The surface that the binder covers on this target, a lysozyme inhibitor LprI-like N-terminal domain-containing protein from Rhodanobacteraceae, is built from helices. It mixes aromatic and aliphatic side chains with polar ones and with charges of both signs.

Target sequence: MKSICAVVIGMAWLTQSVGALAGDADQGVRRGAPKGVSESFFACTDRAGGDIVGLGNCSTAEKKVQDARLNKAYSALMSKLDSQGKDHLRAAERAWIEFNARSVDTELDVRSEEKTANIDASINEIYRYAERANTLEGLLSVVGD

Starting design, a minibinder of 63 residues: MIPITAEMLNELEAQVDSAKNKEELEKVLKEIEEVLKNSSSDDEFFRKMLKDLKKEVEDKLKK

Predicted structure:
Amino acid sequence: MKSICAVVIGMAWLTQSVGALAGDADQGVRRGAPKGVSESFFACTDRAGGDIVGLGNCSTAEKKVQDARLNKAYSALMSKLDSQGKDHLRAAERAWIEFNARSVDTELDVRSEEKTANIDASINEIYRYAERANTLEGLLSVVGD
Amino acid sequence: MIPITAEMLNELEAQVDSAKNKEELEKVLKEIEEVLKNSSSDDEFFRKMLKDLKKEVEDKLKK
Repeated sequence: MKSICAVVIGMAWLTQSVGALAGDADQGVRRGAPKGVSESFFACTDRAGGDIVGLGNCSTAEKKVQDARLNKAYSALMSKLDSQGKDHLRAAERAWIEFNARSVDTELDVRSEEKTANIDASINEIYRYAERANTLEGLLSVVGD
Repeated sequence: MIPITAEMLNELEAQVDSAKNKEELEKVLKEIEEVLKNSSSDDEFFRKMLKDLKKEVEDKLKK
């Protein structure tokens, strides 16, 4: 009359703790991000929360990641293009550099009354780098196979 | 150490495009080399774009 059943069900419930849901607290940063922004960036911004210095550190690290992606994709695509194709790509990326600079200017103008203006603009600039890297990687995937 | 900016790139590109002879190209080449020498920016993509402009000018000077 003393049969003790092994209880395996309790372990499944422990694995359903809400801890994973708490890890997605800053959905605004993640929601605005294009494909290719690092999971480590999101983890960093989740840890920083509203700490502007912490967010700055996250942004500095991620800017380097996305800059490196863009540089790598550009160099690889240039290596596969003929002379005319190189000229066109170079012109496109110079136009993108101007577009990005003017976009930062406009965002800071729009956000001029915000205490977080610089960090928000920095995050959005990182997202523009990631978007540009995505575009060039897409072109690289179809060039000269 | 001075970062390479979009404004610098645009101005140097415009000078390359407007150069009419080897003398003007050599002047622009010297300016590009000075910017590269003085830059220590972490903006590797901007630096790469400036190095590519330098190569374009060097190729034009060989003709």

All structures and binding outcomes here are computed predictions, with no affinity measurements behind them. Each candidate changes binder residues in the parent, the best design so far, and is compared with it.

## Candidate 1: D42S/K48M

With D42S in a loop and K48M in helix 3, predicted binding is essentially unchanged. Neither the starting design nor this candidate can be placed reliably on the target, so there are no contacts to interpret. The parent stays.

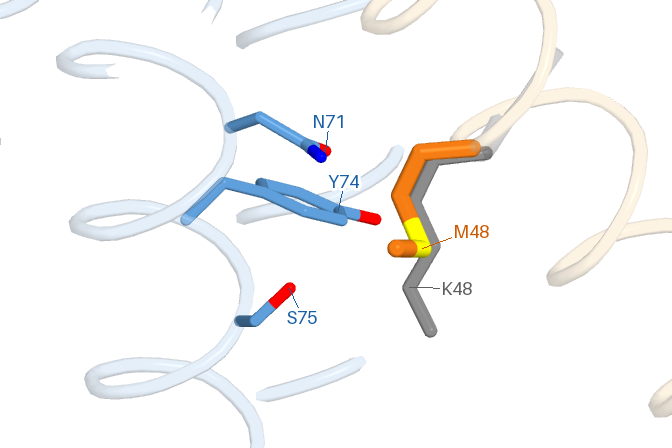
K48M near target N71, Y74 and S75, with the old side chain gray, the new one orange and target residues blue. Here and below, any dashes link polar atoms that lie close in one sampled model; only those that persist from model to model count as bonds in the text.

## Candidate 2: F45M/M49R

The helix 3 changes F45M/M49R reduce predicted binding and are dropped. They remove an aromatic ring and add a charge, but with the binder's placement still uncertain, no contact explains the loss.

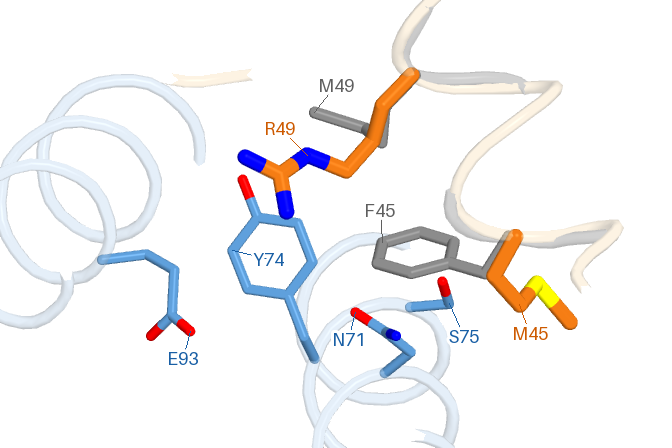
F45M/M49R with target N71, Y74, S75 and E93, the old binder superimposed on the new pose.

## Candidate 3: K48T

K48T, in helix 3, greatly improves predicted binding. The binder now takes a defined position, in which T48 hydrogen-bonds to target N71 and rests against target Y74. Threonine offers a hydroxyl and a methyl group close to the backbone, which probably suits this spot better than a long, flexible lysine or methionine. This candidate becomes the parent.

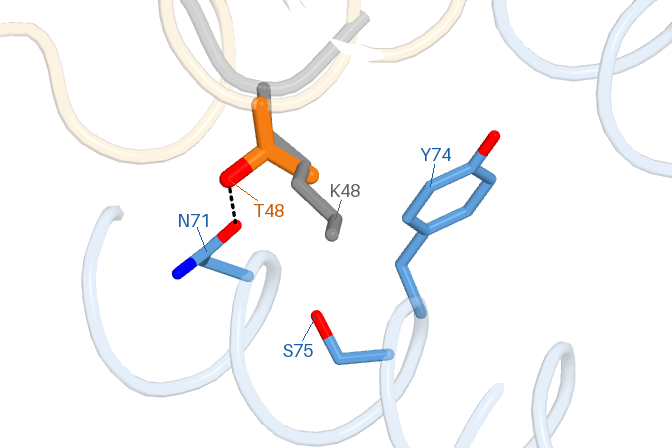
K48T beside target N71, Y74 and S75.

## Candidate 4: D52N

The predicted effect of D52N, also in helix 3, is strongly negative. The parent's D52 hydrogen-bonds to target Y74, whereas the candidate loses its defined placement altogether. The two side chains are similar in size, so the charged carboxylate may be the better partner for the tyrosine hydroxyl. D52 is kept.

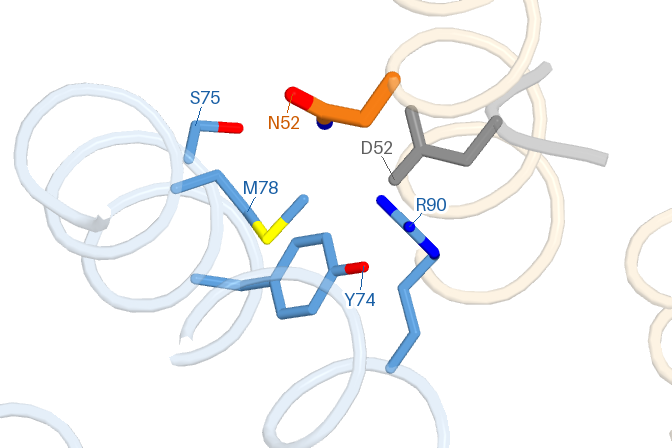
D52N with target Y74, S75, M78 and R90.

## Candidate 5: E13R/F45R/E56K

Combining E13R in helix 1 with F45R/E56K in helix 3 sharply reduces predicted binding. In the parent, E13 and E56 form salt bridges with target R94. Binder F45 nestles among target L70, N71, Y74, E93, W96 and I97, with a backbone hydrogen bond to target D67.

The candidate has no reliable placement and is discarded. Repulsion from R94 and a charge in the phenylalanine's largely hydrophobic pocket are both plausible causes, but they cannot be separated.

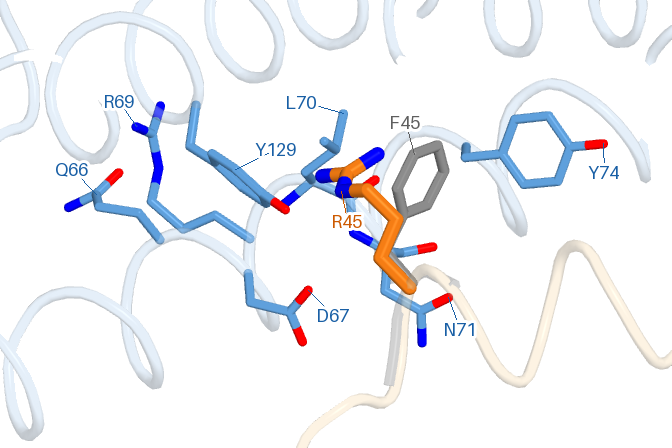
F45R, overlaid on the earlier design's pose, with target residues including D67, L70, N71 and Y74.

## Candidate 6: E7K/D42K/E56H

Predicted binding is reduced by E7K/D42K/E56H, which alters helix 1, a loop and helix 3. Binder E7, D42 and E56 lose their salt bridges to target R102, K64 and R94, respectively. Neither lysine finds a lasting partner, H56 leans on target R90, and binder E44 loses contact with target N71. Poorer charge pairing is the likely cost, and the parent stands.

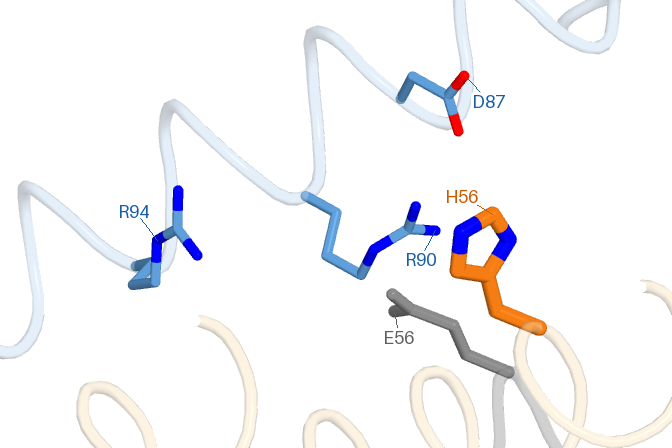
E56H near target D87, R90 and R94.

## Candidate 7: D42E

The loop change D42E leaves predicted binding about unchanged and is not adopted. The salt bridge to target K64 gives way to a glancing contact with target D67, and binder D43 comes near that same acidic residue. The K64 bridge therefore seems dispensable.

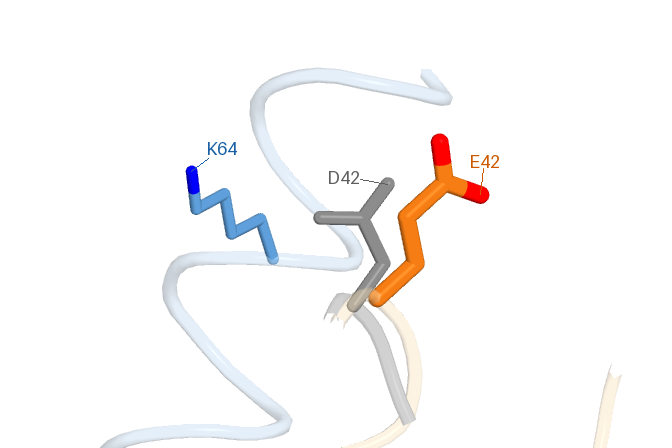
D42E with target K64.

## Candidate 8: M49V

M49V, in helix 3, has a negative predicted effect. Methionine lies against target Y74 and E93, while valine meets target R94 and I97 instead. In this parent the shorter side chain apparently fails to reach Y74, which may explain the loss. The change is set aside.

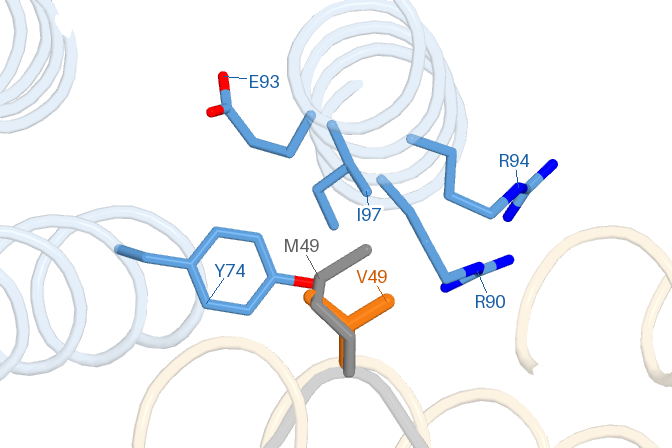
M49V among target Y74, R90, E93, R94 and I97.

## Candidate 9: E7K/D42E/L53H

When E7K and D42E join the helix 3 change L53H, predicted binding is reduced. The salt bridges to target R102 and K64 disappear, although H53 sits more firmly against target R94 than leucine does and binder D52 gains packing with target Y74. Since D42E alone is neutral, suspicion falls on E7K, L53H or the combination. None is kept.

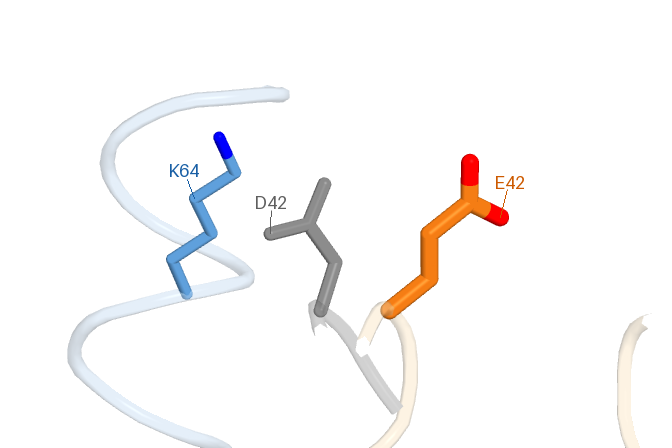
The D42E change and target K64.

## Candidate 10: R47I/M49V/D52S

R47I/M49V/D52S, all in helix 3, greatly reduces predicted binding. R47 has no persistent target contact in the parent, but M49 and D52 both engage target Y74. The candidate cannot be positioned with confidence, perhaps because these supports for the tyrosine weaken together. The parent is retained.

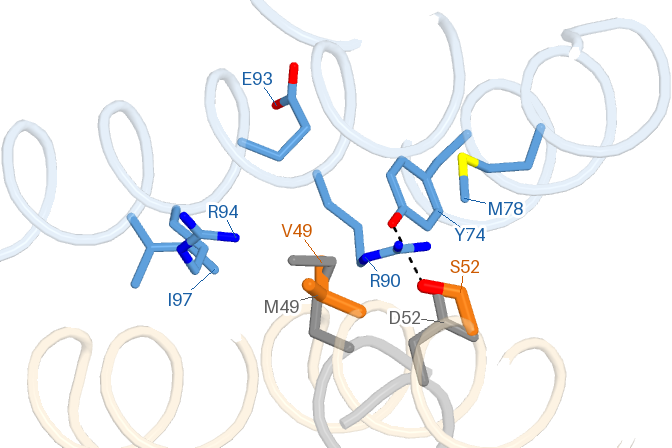
M49V/D52S with target Y74, M78, R90, E93, R94 and I97.

## Candidate 11: E13W

The helix 1 change E13W has a strongly positive predicted effect. Glutamate touches target R94 and pairs with its charge, whereas tryptophan lies against both R94 and target I97. Binder D17 meanwhile gains a salt bridge to R94. The broad indole ring probably buries more nonpolar surface while the arginine still has an acidic partner. W13 is carried forward with T48.

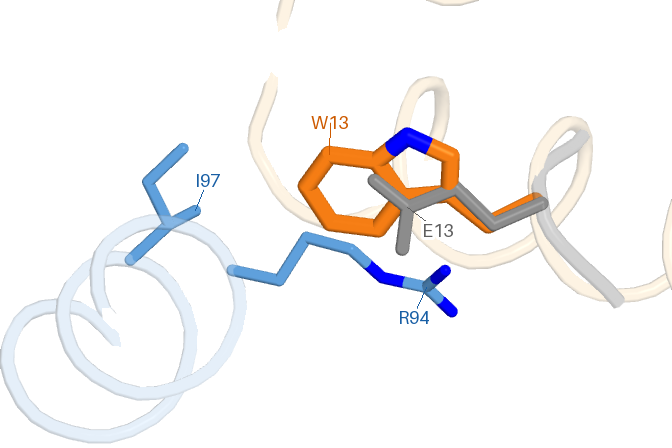
E13W beside target R94 and I97.

## Candidate 12: I4V/D52N

Pairing the loop change I4V with D52N reduces predicted binding. Position 4 makes no lasting target contact in either form. N52 keeps the hydrogen bond to target Y74 but loses aspartate's contact with target R90, and binder E7 loses its salt bridge to target R102. The result agrees with the earlier preference for D52, though I4V may contribute. Both changes are dropped.

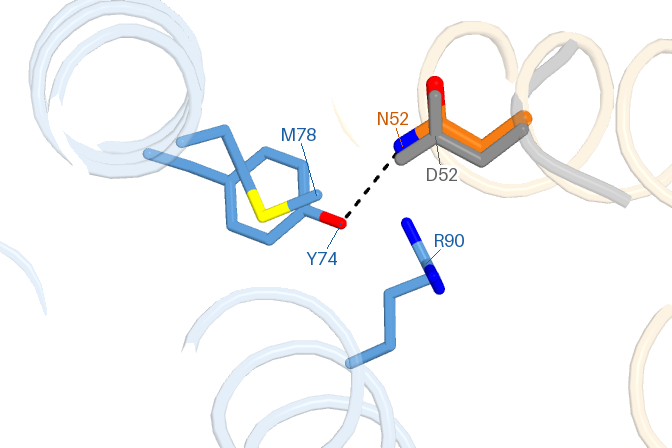
D52N near target Y74, M78 and R90.

## Candidate 13: L9Y/D43K

For L9Y in helix 1 with D43K in a loop, the predicted effect is strongly negative. L9 only grazes target I97, while Y9 presses against target R94 and I97. D43 skims target D67, while K43 brings a positive charge close to target K63. That repulsion could be responsible, as could crowding of the patch that binder W13 already occupies. The parent stays.

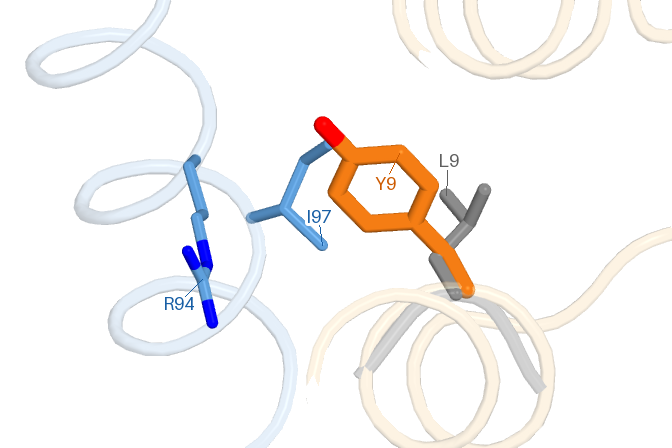
L9Y with target R94 and I97.

## Candidate 14: E56D

Predicted binding is effectively unchanged by E56D in helix 3. In this parent E56 no longer bridges to target R94, and aspartate finds no stable partner either, which would explain why shortening the side chain matters little. The candidate does not replace the parent.

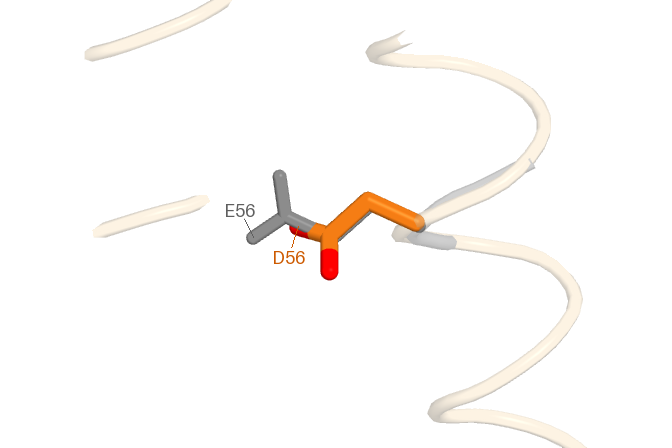
E56D, with no target residue near enough to be drawn.

## Candidate 15: E7M/N10V/F46V

E7M/N10V in helix 1, together with F46V in helix 3, reduces predicted binding by a wide margin. M7 merely brushes target A101 and R102, replacing a salt bridge to R102. V10 touches target E98 but cannot make asparagine's hydrogen bond to it. F46 sits against target I97, whereas V46 scarcely reaches target I97 and Y129. The bridge from binder D17 to target R94 also goes. These losses may add up, and no single change can be blamed. All are discarded.

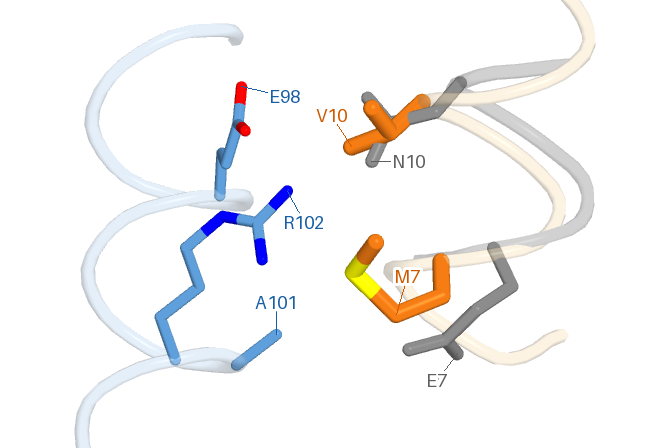
E7M/N10V near target E98, A101 and R102.

## Candidate 16: N10E/D43N/E56D

With N10E/D43N/E56D, spread over helix 1, a loop and helix 3, predicted binding is improved. Position 10 exchanges its hydrogen bond to target E98 for a salt bridge to target R102, although E10 also lies against the like-charged E98. Position 43 trades a faint contact with target D67 for a hydrogen bond to target Y129. D56 remains unengaged and is neutral alone, so the gain probably comes from N10E, D43N or both. All three pass into the new parent.

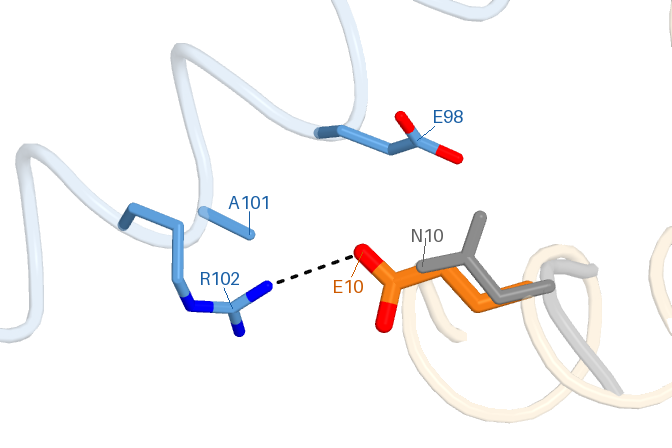
N10E with target E98, A101 and R102.

## Candidate 17: F46L/M49V

The predicted effect of F46L/M49V, in helix 3, is positive, and both changes are kept. L46 preserves phenylalanine's contact with target I97. V49 gives up methionine's contact with target E93 but holds on to target Y74 and I97. In candidate 8, valine misses Y74 and predicted binding is reduced. F46L or the changes adopted since then may seat the helix differently, or leucine may supply the gain itself. The contacts do not settle which.

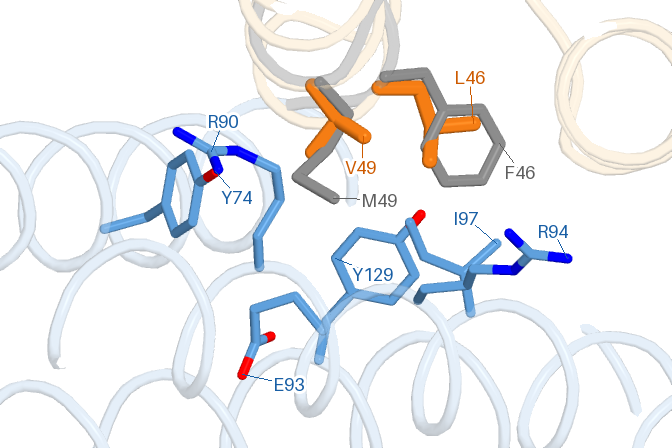
F46L/M49V among target Y74, R90, E93, R94, I97 and Y129.

## The resulting design

Candidate 17 is the best design overall. It carries N10E/E13W/D43N/F46L/T48 in place of K48/M49V/E56D, its interface is modelled with confidence, and its predicted binding is greatly improved over the start.

Final sequence: MIPITAEMLEELWAQVDSAKNKEELEKVLKEIEEVLKNSSSDNEFLRTVLKDLKKDVEDKLKK

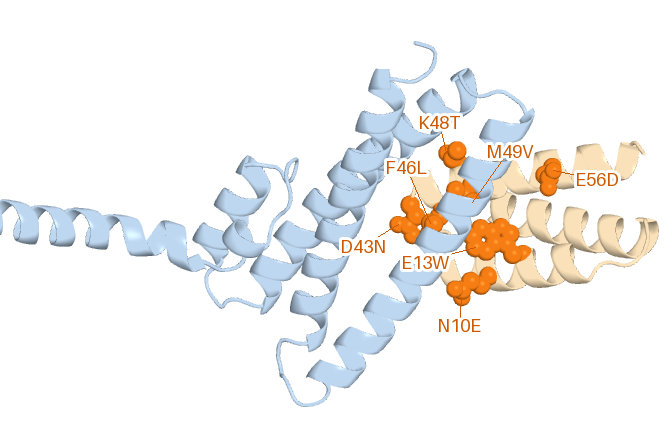
The whole final complex, with the target pale blue, the binder pale orange and side chains that differ from the start as orange spheres.

## What the target wants from a binder

The predictions favor a helix 3 that combines nonpolar packing with well-placed hydrogen bonds. Binder F45 fills the pocket around target L70, Y74, W96 and I97. A small hydroxyl-bearing threonine at 48 meets target N71 and Y74, and an aspartate at 52 hydrogen-bonds to Y74. Hydrophobic residues at binder positions 46 and 49 cover target I97 and Y74. Leucine and valine serve well together there, though the value of V49 appears to depend on its surroundings.

On helix 1, the predictions favor a large aromatic at 13 against target R94 and I97, flanked by acids at 10 and 17 that pair with target R102 and R94. Binder positions 42 and 56 tolerate a swap between the two acids.

The predictions argue against a long side chain at 48 and against replacing D52, even with asparagine. On the weaker evidence of combined changes, they also disfavor replacing F45, shrinking position 46 to valine, and placing positive charges opposite target K63, R94 or R102.